# Shaping a minibinder against BH0976

Target, BH0976 from Halalkalibacterium halodurans: MSDYSSRINALNREIGVLNDAISVAQSRRQELAETRRQLVTGKSQLSTDKELIKKPETGEPGSIGTHASNHEGAERSMVLKGHEDLPVQVQEMIDAIDSERDRLQDRIDGHRRSISSKRNTIRHLRERQRIENARKGS

Starting minibinder, 77 residues: MLSKKIKEFLLERAKILLKLIFRLSDLLDYPIFKEKNKSKKEIAKDIKKYLKEKFGFSDEAADFIKKLYKLYYGVEE

Co-folded model of the target and the binder:
């Protein structure tokens, strides 16, 4: 028995490893997409929350958060500052997700090219085996 | 002191945002959160570092998220 069988078996095992790597990368891309959607929602909610924080609580007589407390005013200003800056930073997290999803797609594409190349080699080796088997049988 | 209504909003947002930050740290394979047995105080410091280093957060924005983490988990100083 020639070496063709052993080489084909090794290539098939390598293809299996690459297919598993593709599956892992695809699952990770999906998890990142889900996280991205949640961050987009969270970014939008920060804007809504900022508007609620800006307004004094209306209709509540004797509200502690009105002109009666300099500490609550300073605390509110600090919270508003954070809410003004944070949507830009959340967008940077969204952009980092997009970059990672692209990197994972490039990895998937590379694995697919490698699988295609290995399948071509297997076809070549199988043809050489058929030719050798026919020669020996004659 | 923030009003009770505003604190409730902040706690809800902190919970959601912090879960997303930790999930993203895992998905991006950032090792700063992989150590076992970190205290919540140590995690709060790591959050600020992670946000600045990985995402380029300003000092003020990263510190705000650290403060939200402390508020959500009841961590002092």
């Amino acid at each position: 028995m020639s070496d063709y069988s052993s080489r084909i078996n090794a290539l098939n095992r390598e293809i299996g490893v690459l297919n598993d790597a593709i599956s892992v990368a695809q699952s990770r891309r999906q998890e990142l997409a889900e996280t991205r959607r949640q961050l987009v929602t969270g970014k939008s909610q920060l804007s809504t929350d900022k508007e609620l924080i800006k307004k004094p609580e209306t209709g509540e007589p004797g509200s502690i958060g009105t002109h009666a407390s300099n500490h609550e005013g300073a605390e509110r200003s600090m919270v508003l500052k954070g809410h003004e800056d944070l949507p830009v930073q959340v967008q940077e997290m969204i952009d980092a997700i997009d970059s990672e999803r692209d990197r994972l797609q490039d990895r998937i594409d590379g694995h697919r090219r490698s699988i295609s190349s290995k399948r071509n080699t297997i076809r070549h080796l199988r043809e050489r085996q058929r030719i050798e088997n026919a020669r020996k049988g004659s | 002191m923030l009003s009770k209504k505003i604190k409730e909003f902040l706690l809800e947002r902190a919970k959601i945002l912090l879960k997303l930050i930790f999930r993203l740290s895992d998905l991006l394979d950032y090792p700063i959160f992989k150590e076992k047995n970190k205290s919540k105080k140590e995690i709060a410091k790591d959050i600020k570092k992670y946000l600045k280093e990985k995402f380029g957060f300003s000092d003020e924005a990263a510190d705000f998220i650290k403060k939200l983490y402390k508020l959500y988990y009841g961590v002092e100083e």

The site is a largely helical surface combining hydrophobic residues, such as Leu39, Leu86 and Met93, with charged ones, such as Arg28 and Asp49. All structures and binding effects here come from prediction, with none measured in a laboratory. Each design is compared with its parent, the best design up to that point.

## Design 1

Q: Binder loop residue Phe57 rests against target Gln89 and Met93. What does F57W do?

A: It is expected to enhance affinity, and this design becomes the parent. Trp57 keeps those contacts, reaches target Leu86 and hydrogen-bonds to the Gln89 backbone. The larger ring and its NH donor probably both help.

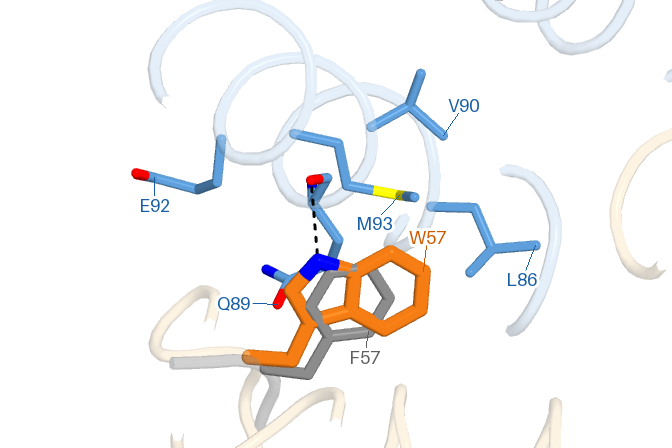
F57W near target Leu86, Gln89 and Met93, with the old side chain gray, the new one orange and target residues blue. In every panel, a dashed line is a polar contact in that particular model; the text counts only contacts that most of the models share.

## Design 2

Q: Leu27, in the binder's first helix, lies against target Arg28, Glu31 and Leu32, and its backbone hydrogen-bonds to Arg28. How does L27F fare?

A: The swap is expected to reduce affinity sharply. No reliable binding arrangement emerges, perhaps because a rigid ring cannot fit where leucine does.

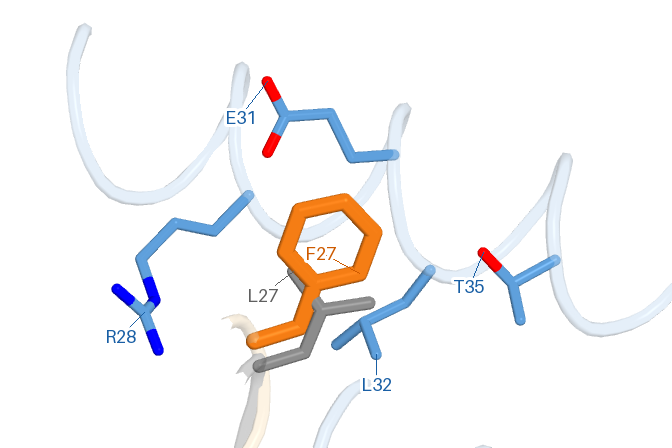
L27F beside target Arg28, Glu31 and Leu32.

## Design 3

Q: Binder Asp26, also in the first helix, only grazes target Arg28. What follows from D26G?

A: Predicted affinity is about the same, so the parent stays. Gly26 remains just as marginal to the interface, suggesting that the acid contributes little.

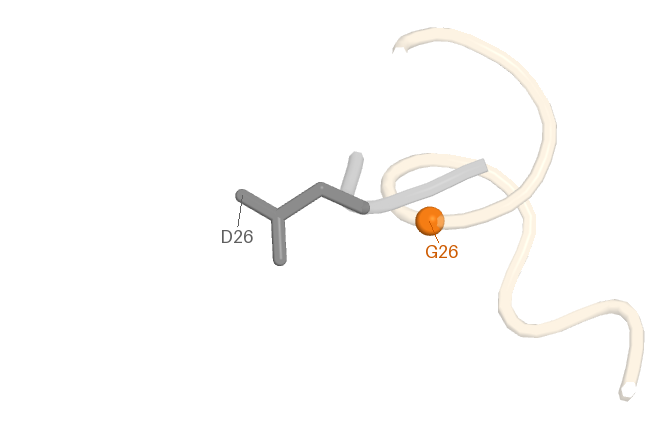
D26G, with no target residue close enough to draw.

## Design 4

Q: Binder Trp57 touches target Leu86, Gln89 and Met93 and hydrogen-bonds to the Gln89 backbone. What about W57Y?

A: A large drop in affinity is expected, and the binder's placement becomes uncertain. Phenylalanine also lacks the indole NH yet forms a modelled complex, so tyrosine's hydroxyl may be poorly accommodated here.

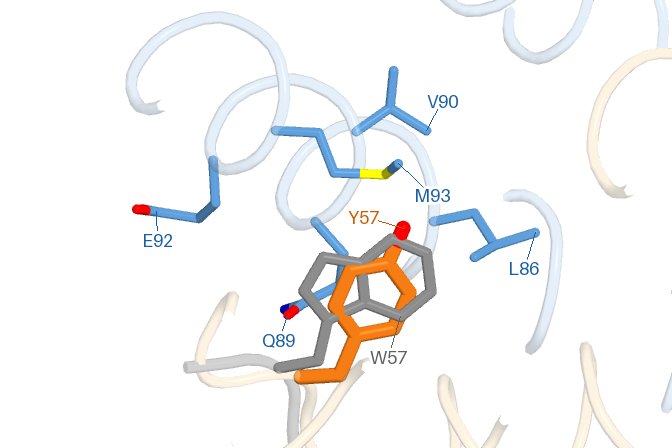
W57Y near target Leu86, Gln89 and Met93.

## Design 5

Q: Asp63 and Lys67, in the binder's third helix, make no consistent target contact. What happens with D63E and K67F together?

A: The pair is expected to enhance affinity and is carried forward. Neither new residue engages the target steadily, although binder Leu10 now meets target Val79. The effect may be indirect, and neither swap can be credited alone.

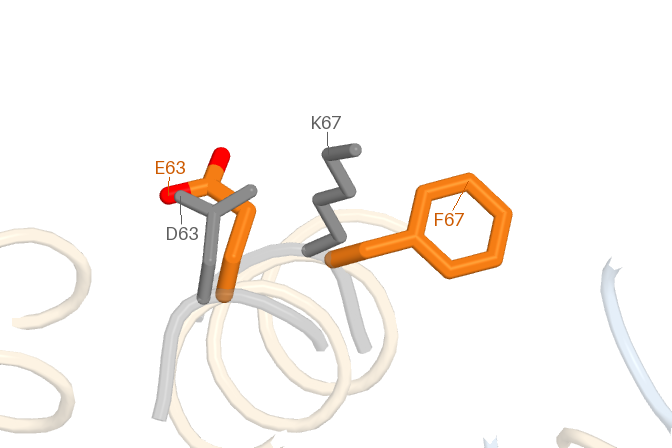
D63E and K67F, with no target residue near enough to show.

## Design 6

Q: Glu60, in the same binder helix, has no lasting target partner. How does E60N compare?

A: It is expected to reduce affinity and is dropped. Asn60 touches target Lys81, but losing a negative charge near that lysine may cost more than the contact provides.

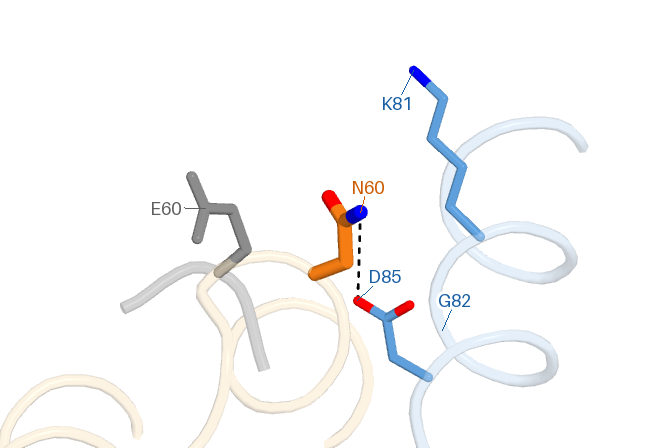
E60N near target Lys81, Gly82 and Asp85.

## Design 7

Q: Arg13, in the binder's first helix, leans on target Gln45 and forms a salt bridge with Asp49. What does R13Y bring?

A: Lower affinity is expected. Tyr13 lies against target Leu46 and Leu86 instead, and this packing apparently cannot make up for leaving Asp49 without its polar partner.

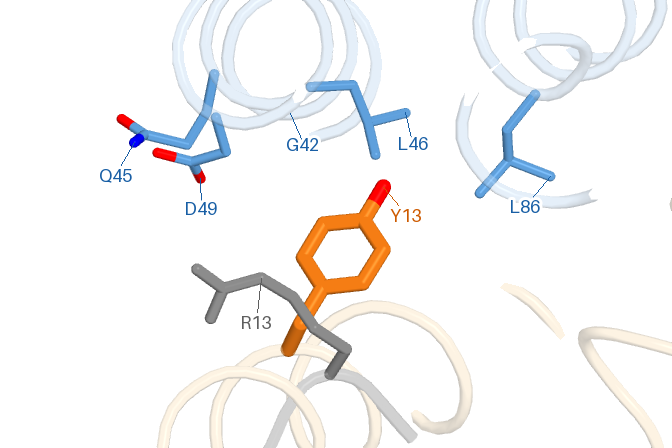
R13Y among target Gln45, Leu46, Asp49 and Leu86.

## Design 8

Q: Phe55, in the binder's second helix, covers target Glu92, Met93 and Ala96. What is the effect of F55I?

A: The swap is expected to reduce affinity greatly. Ile55 has no steady hold on the target, and neighboring Trp57 loses its hydrogen bond. The shorter, branched side chain probably cannot span this patch.

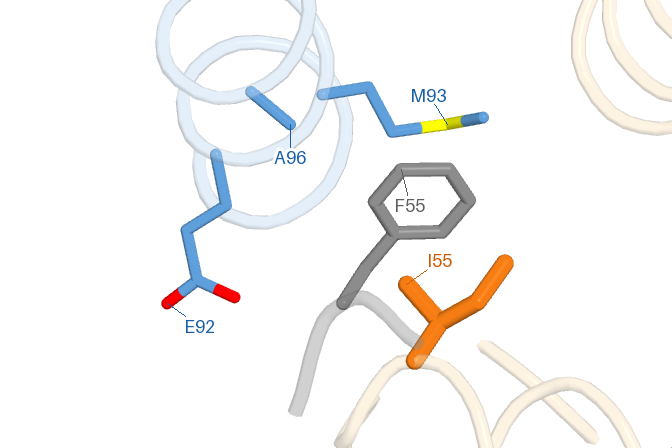
F55I opposite target Glu92, Met93 and Ala96.

## Design 9

Q: Leu51, in that same binder helix, just brushes target Met93. What comes of L51A?

A: Predicted affinity falls steeply, with no dependable model of the complex. So slight a contact cannot explain this; leucine may instead support the binder's own core.

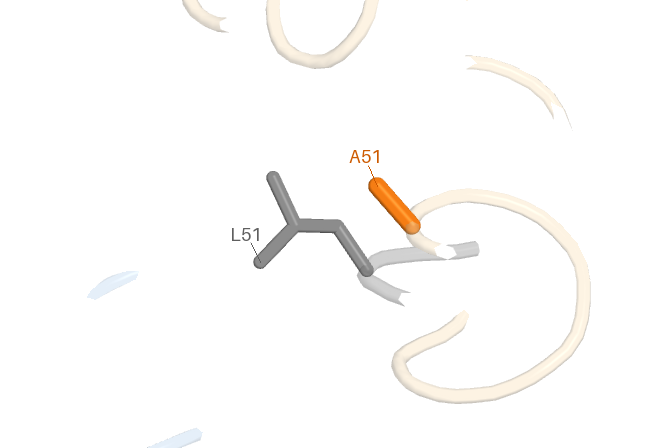
L51A, with no target residue within drawing range.

## Design 10

Q: Phe9, in the binder's first helix, sits against target Asp49 and Ile53. How does F9I fare?

A: This swap is expected to enhance affinity, giving a new parent. Ile9 keeps both contacts and adds target Leu52, while binder Ile6 gains Ile53 and binder Arg13 hydrogen-bonds to Gln45. A more compact side chain may let the helix seat better.

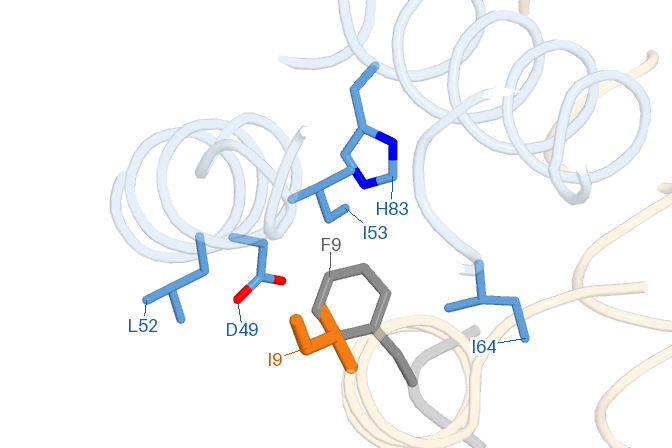
F9I beside target Asp49, Leu52 and Ile53.

## Design 11

Q: Binder Glu12, in the first helix, makes no regular target contact. What does the charge reversal E12K do?

A: Affinity is expected to hold level, and the swap is not kept. Lys12 also stays clear of the target, which probably makes its charge unimportant.

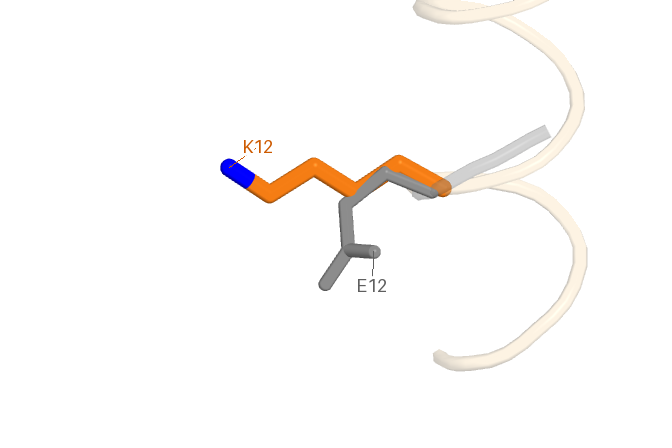
E12K, with no target residue close enough to appear.

## Design 12

Q: Phe64, in the binder's third helix, lies over target Gly82, His83 and Leu86. What if F64Y accompanies E12K, at the noncontacting position just tested?

A: No appreciable change in affinity is expected, and the parent stands. Tyr64 retains the packing, adds target Val79 and hydrogen-bonds to His83. Since E12K alone is neutral, tyrosine seems tolerated without being an advantage.

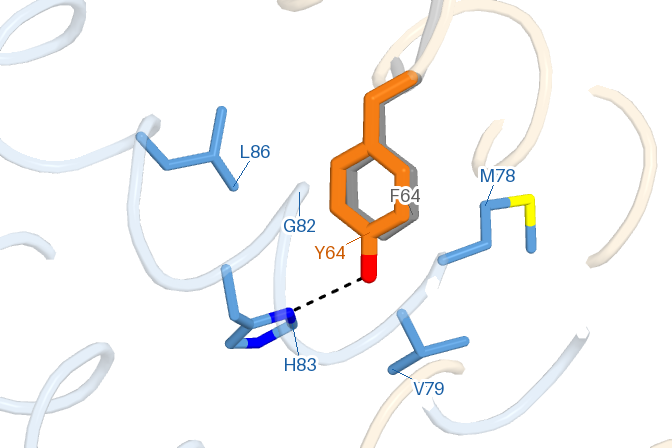
F64Y near target Val79, Gly82, His83 and Leu86.

## Design 13

Q: In the current parent, binder Glu60 lightly touches target Lys81. How does E60N fare in this setting?

A: Again it is expected to reduce affinity. Asn60 hydrogen-bonds to target Asp85, but binder Trp57 loses its bond to Gln89. Both attempts are consistent with a useful negative charge here.

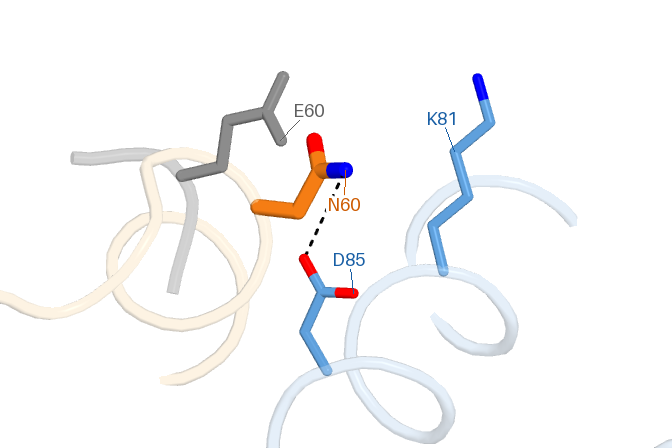
E60N near target Lys81 and Asp85.

## Design 14

Q: Leu10, in the binder's first helix, nestles against target Val79. What follows from L10K?

A: Much weaker binding is expected. Lys10 finds no stable partner, and binder Ile9 loses target Asp49 and Leu52. A charge at this hydrophobic contact probably unsettles the helix's seating.

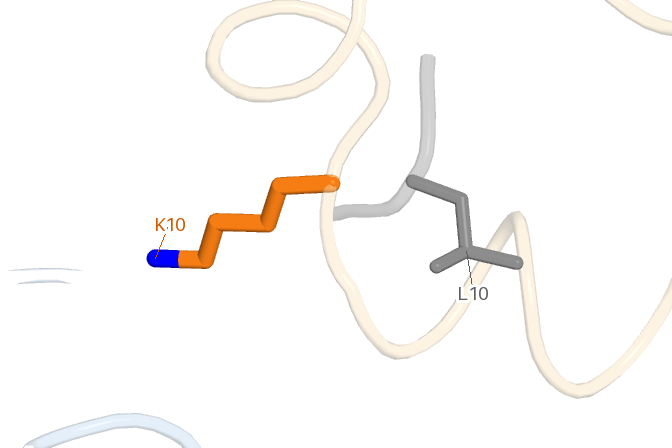
L10K, with the old binder laid onto the new pose and no target residue near enough to draw.

## Design 15

Q: Binder Arg13 now touches target Leu46, hydrogen-bonds to Gln45 and pairs with Asp49. What does R13N do?

A: Expected affinity is essentially unchanged, so arginine stays. Asn13 hydrogen-bonds to target Asp49 and His83. Taken with the tyrosine result, this suggests that a polar link to Asp49 matters more than positive charge.

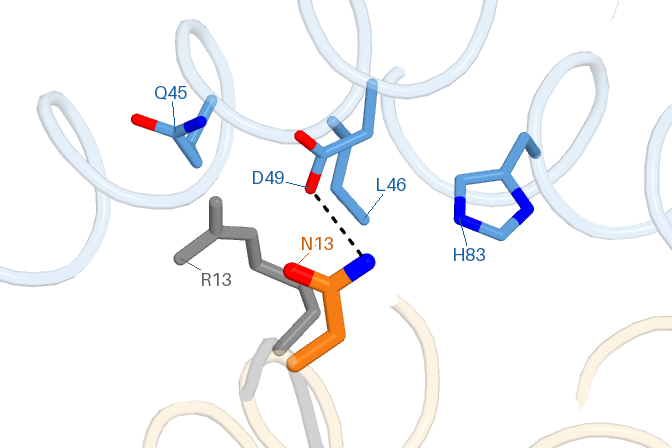
R13N among target Gln45, Leu46, Asp49 and His83.

## Design 16

Q: Binder Phe64 contacts target Gly82, His83 and Leu86. What about F64L?

A: Leucine is expected to reduce affinity. It picks up target Val79 but loses Leu86, and binder Trp57 gives up its hydrogen bond. A flat ring, whether Phe or Tyr, probably covers the surface around small Gly82 better.

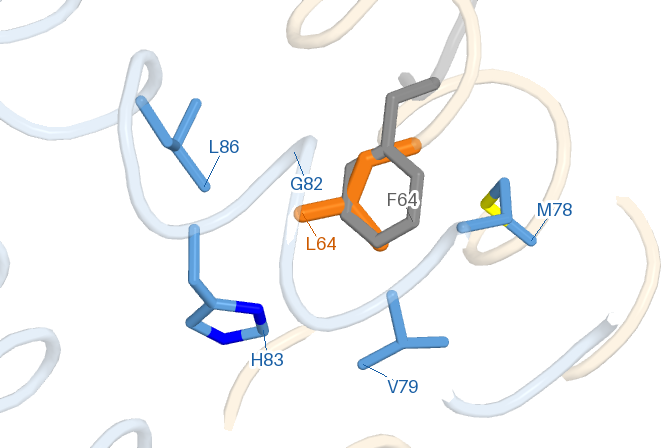
F64L near target Val79, Gly82, His83 and Leu86.

## Design 17

Q: Binder loop residue Ser58 hydrogen-bonds through its backbone to target Gln89. How does S58G compare?

A: Predicted affinity stays about level, and the parent is retained. Gly58 makes the same backbone bond, so the serine side chain appears dispensable.

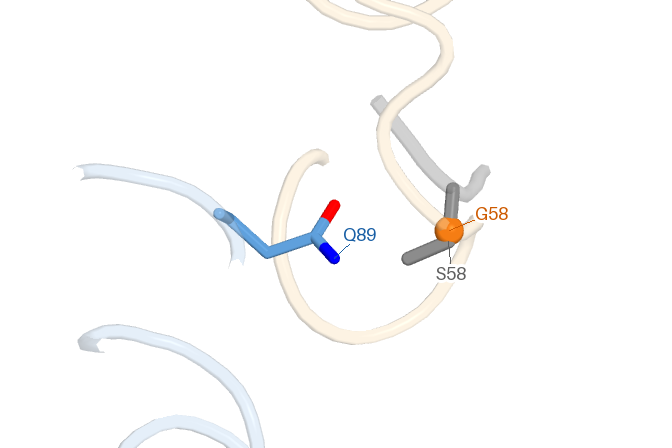
S58G beside target Gln89.

## The resulting binder

The best design overall is Design 10: MLSKKIKEILLERAKILLKLIFRLSDLLDYPIFKEKNKSKKEIAKDIKKYLKEKFGWSDEAAEFIKFLYKLYYGVEE

It carries F9I, F57W, D63E and K67F. Together these are expected to enhance affinity greatly over the start, and the interface is modelled with confidence.

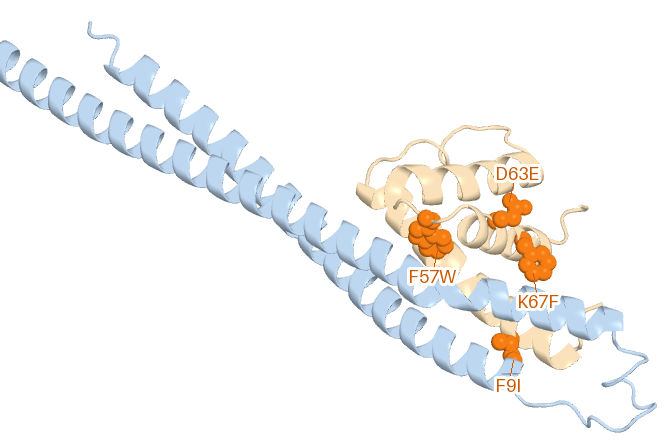
The final complex, with the target pale blue, the binder pale orange and side chains that differ from the start as orange spheres.

## What this target wants

The predictions favor aromatic binder residues along the target helix from Gly82 to Ala96: Phe55 over Met93 and Ala96, Trp57 against Leu86, Gln89 and Met93, and Phe or Tyr at 64 over Gly82 and His83.

On the binder's first helix they favor aliphatic side chains: Ile9 against target Leu52 and Ile53, Leu10 against Val79, and Leu27 against Leu32. Binder position 13 suits Arg or Asn, either of which bonds to target Asp49. Binder Leu20 and Leu24 also line the interface but are untested.

Despite little direct contact, binder Leu51, Glu60 and the Glu63–Phe67 pair appear worth keeping, while positions 12, 26 and 58 tolerate the swaps tried. The predictions argue against rings at 13 or 27, lysine at 10, tyrosine at 57, asparagine at 60, and smaller aliphatic replacements at 51, 55 or 64.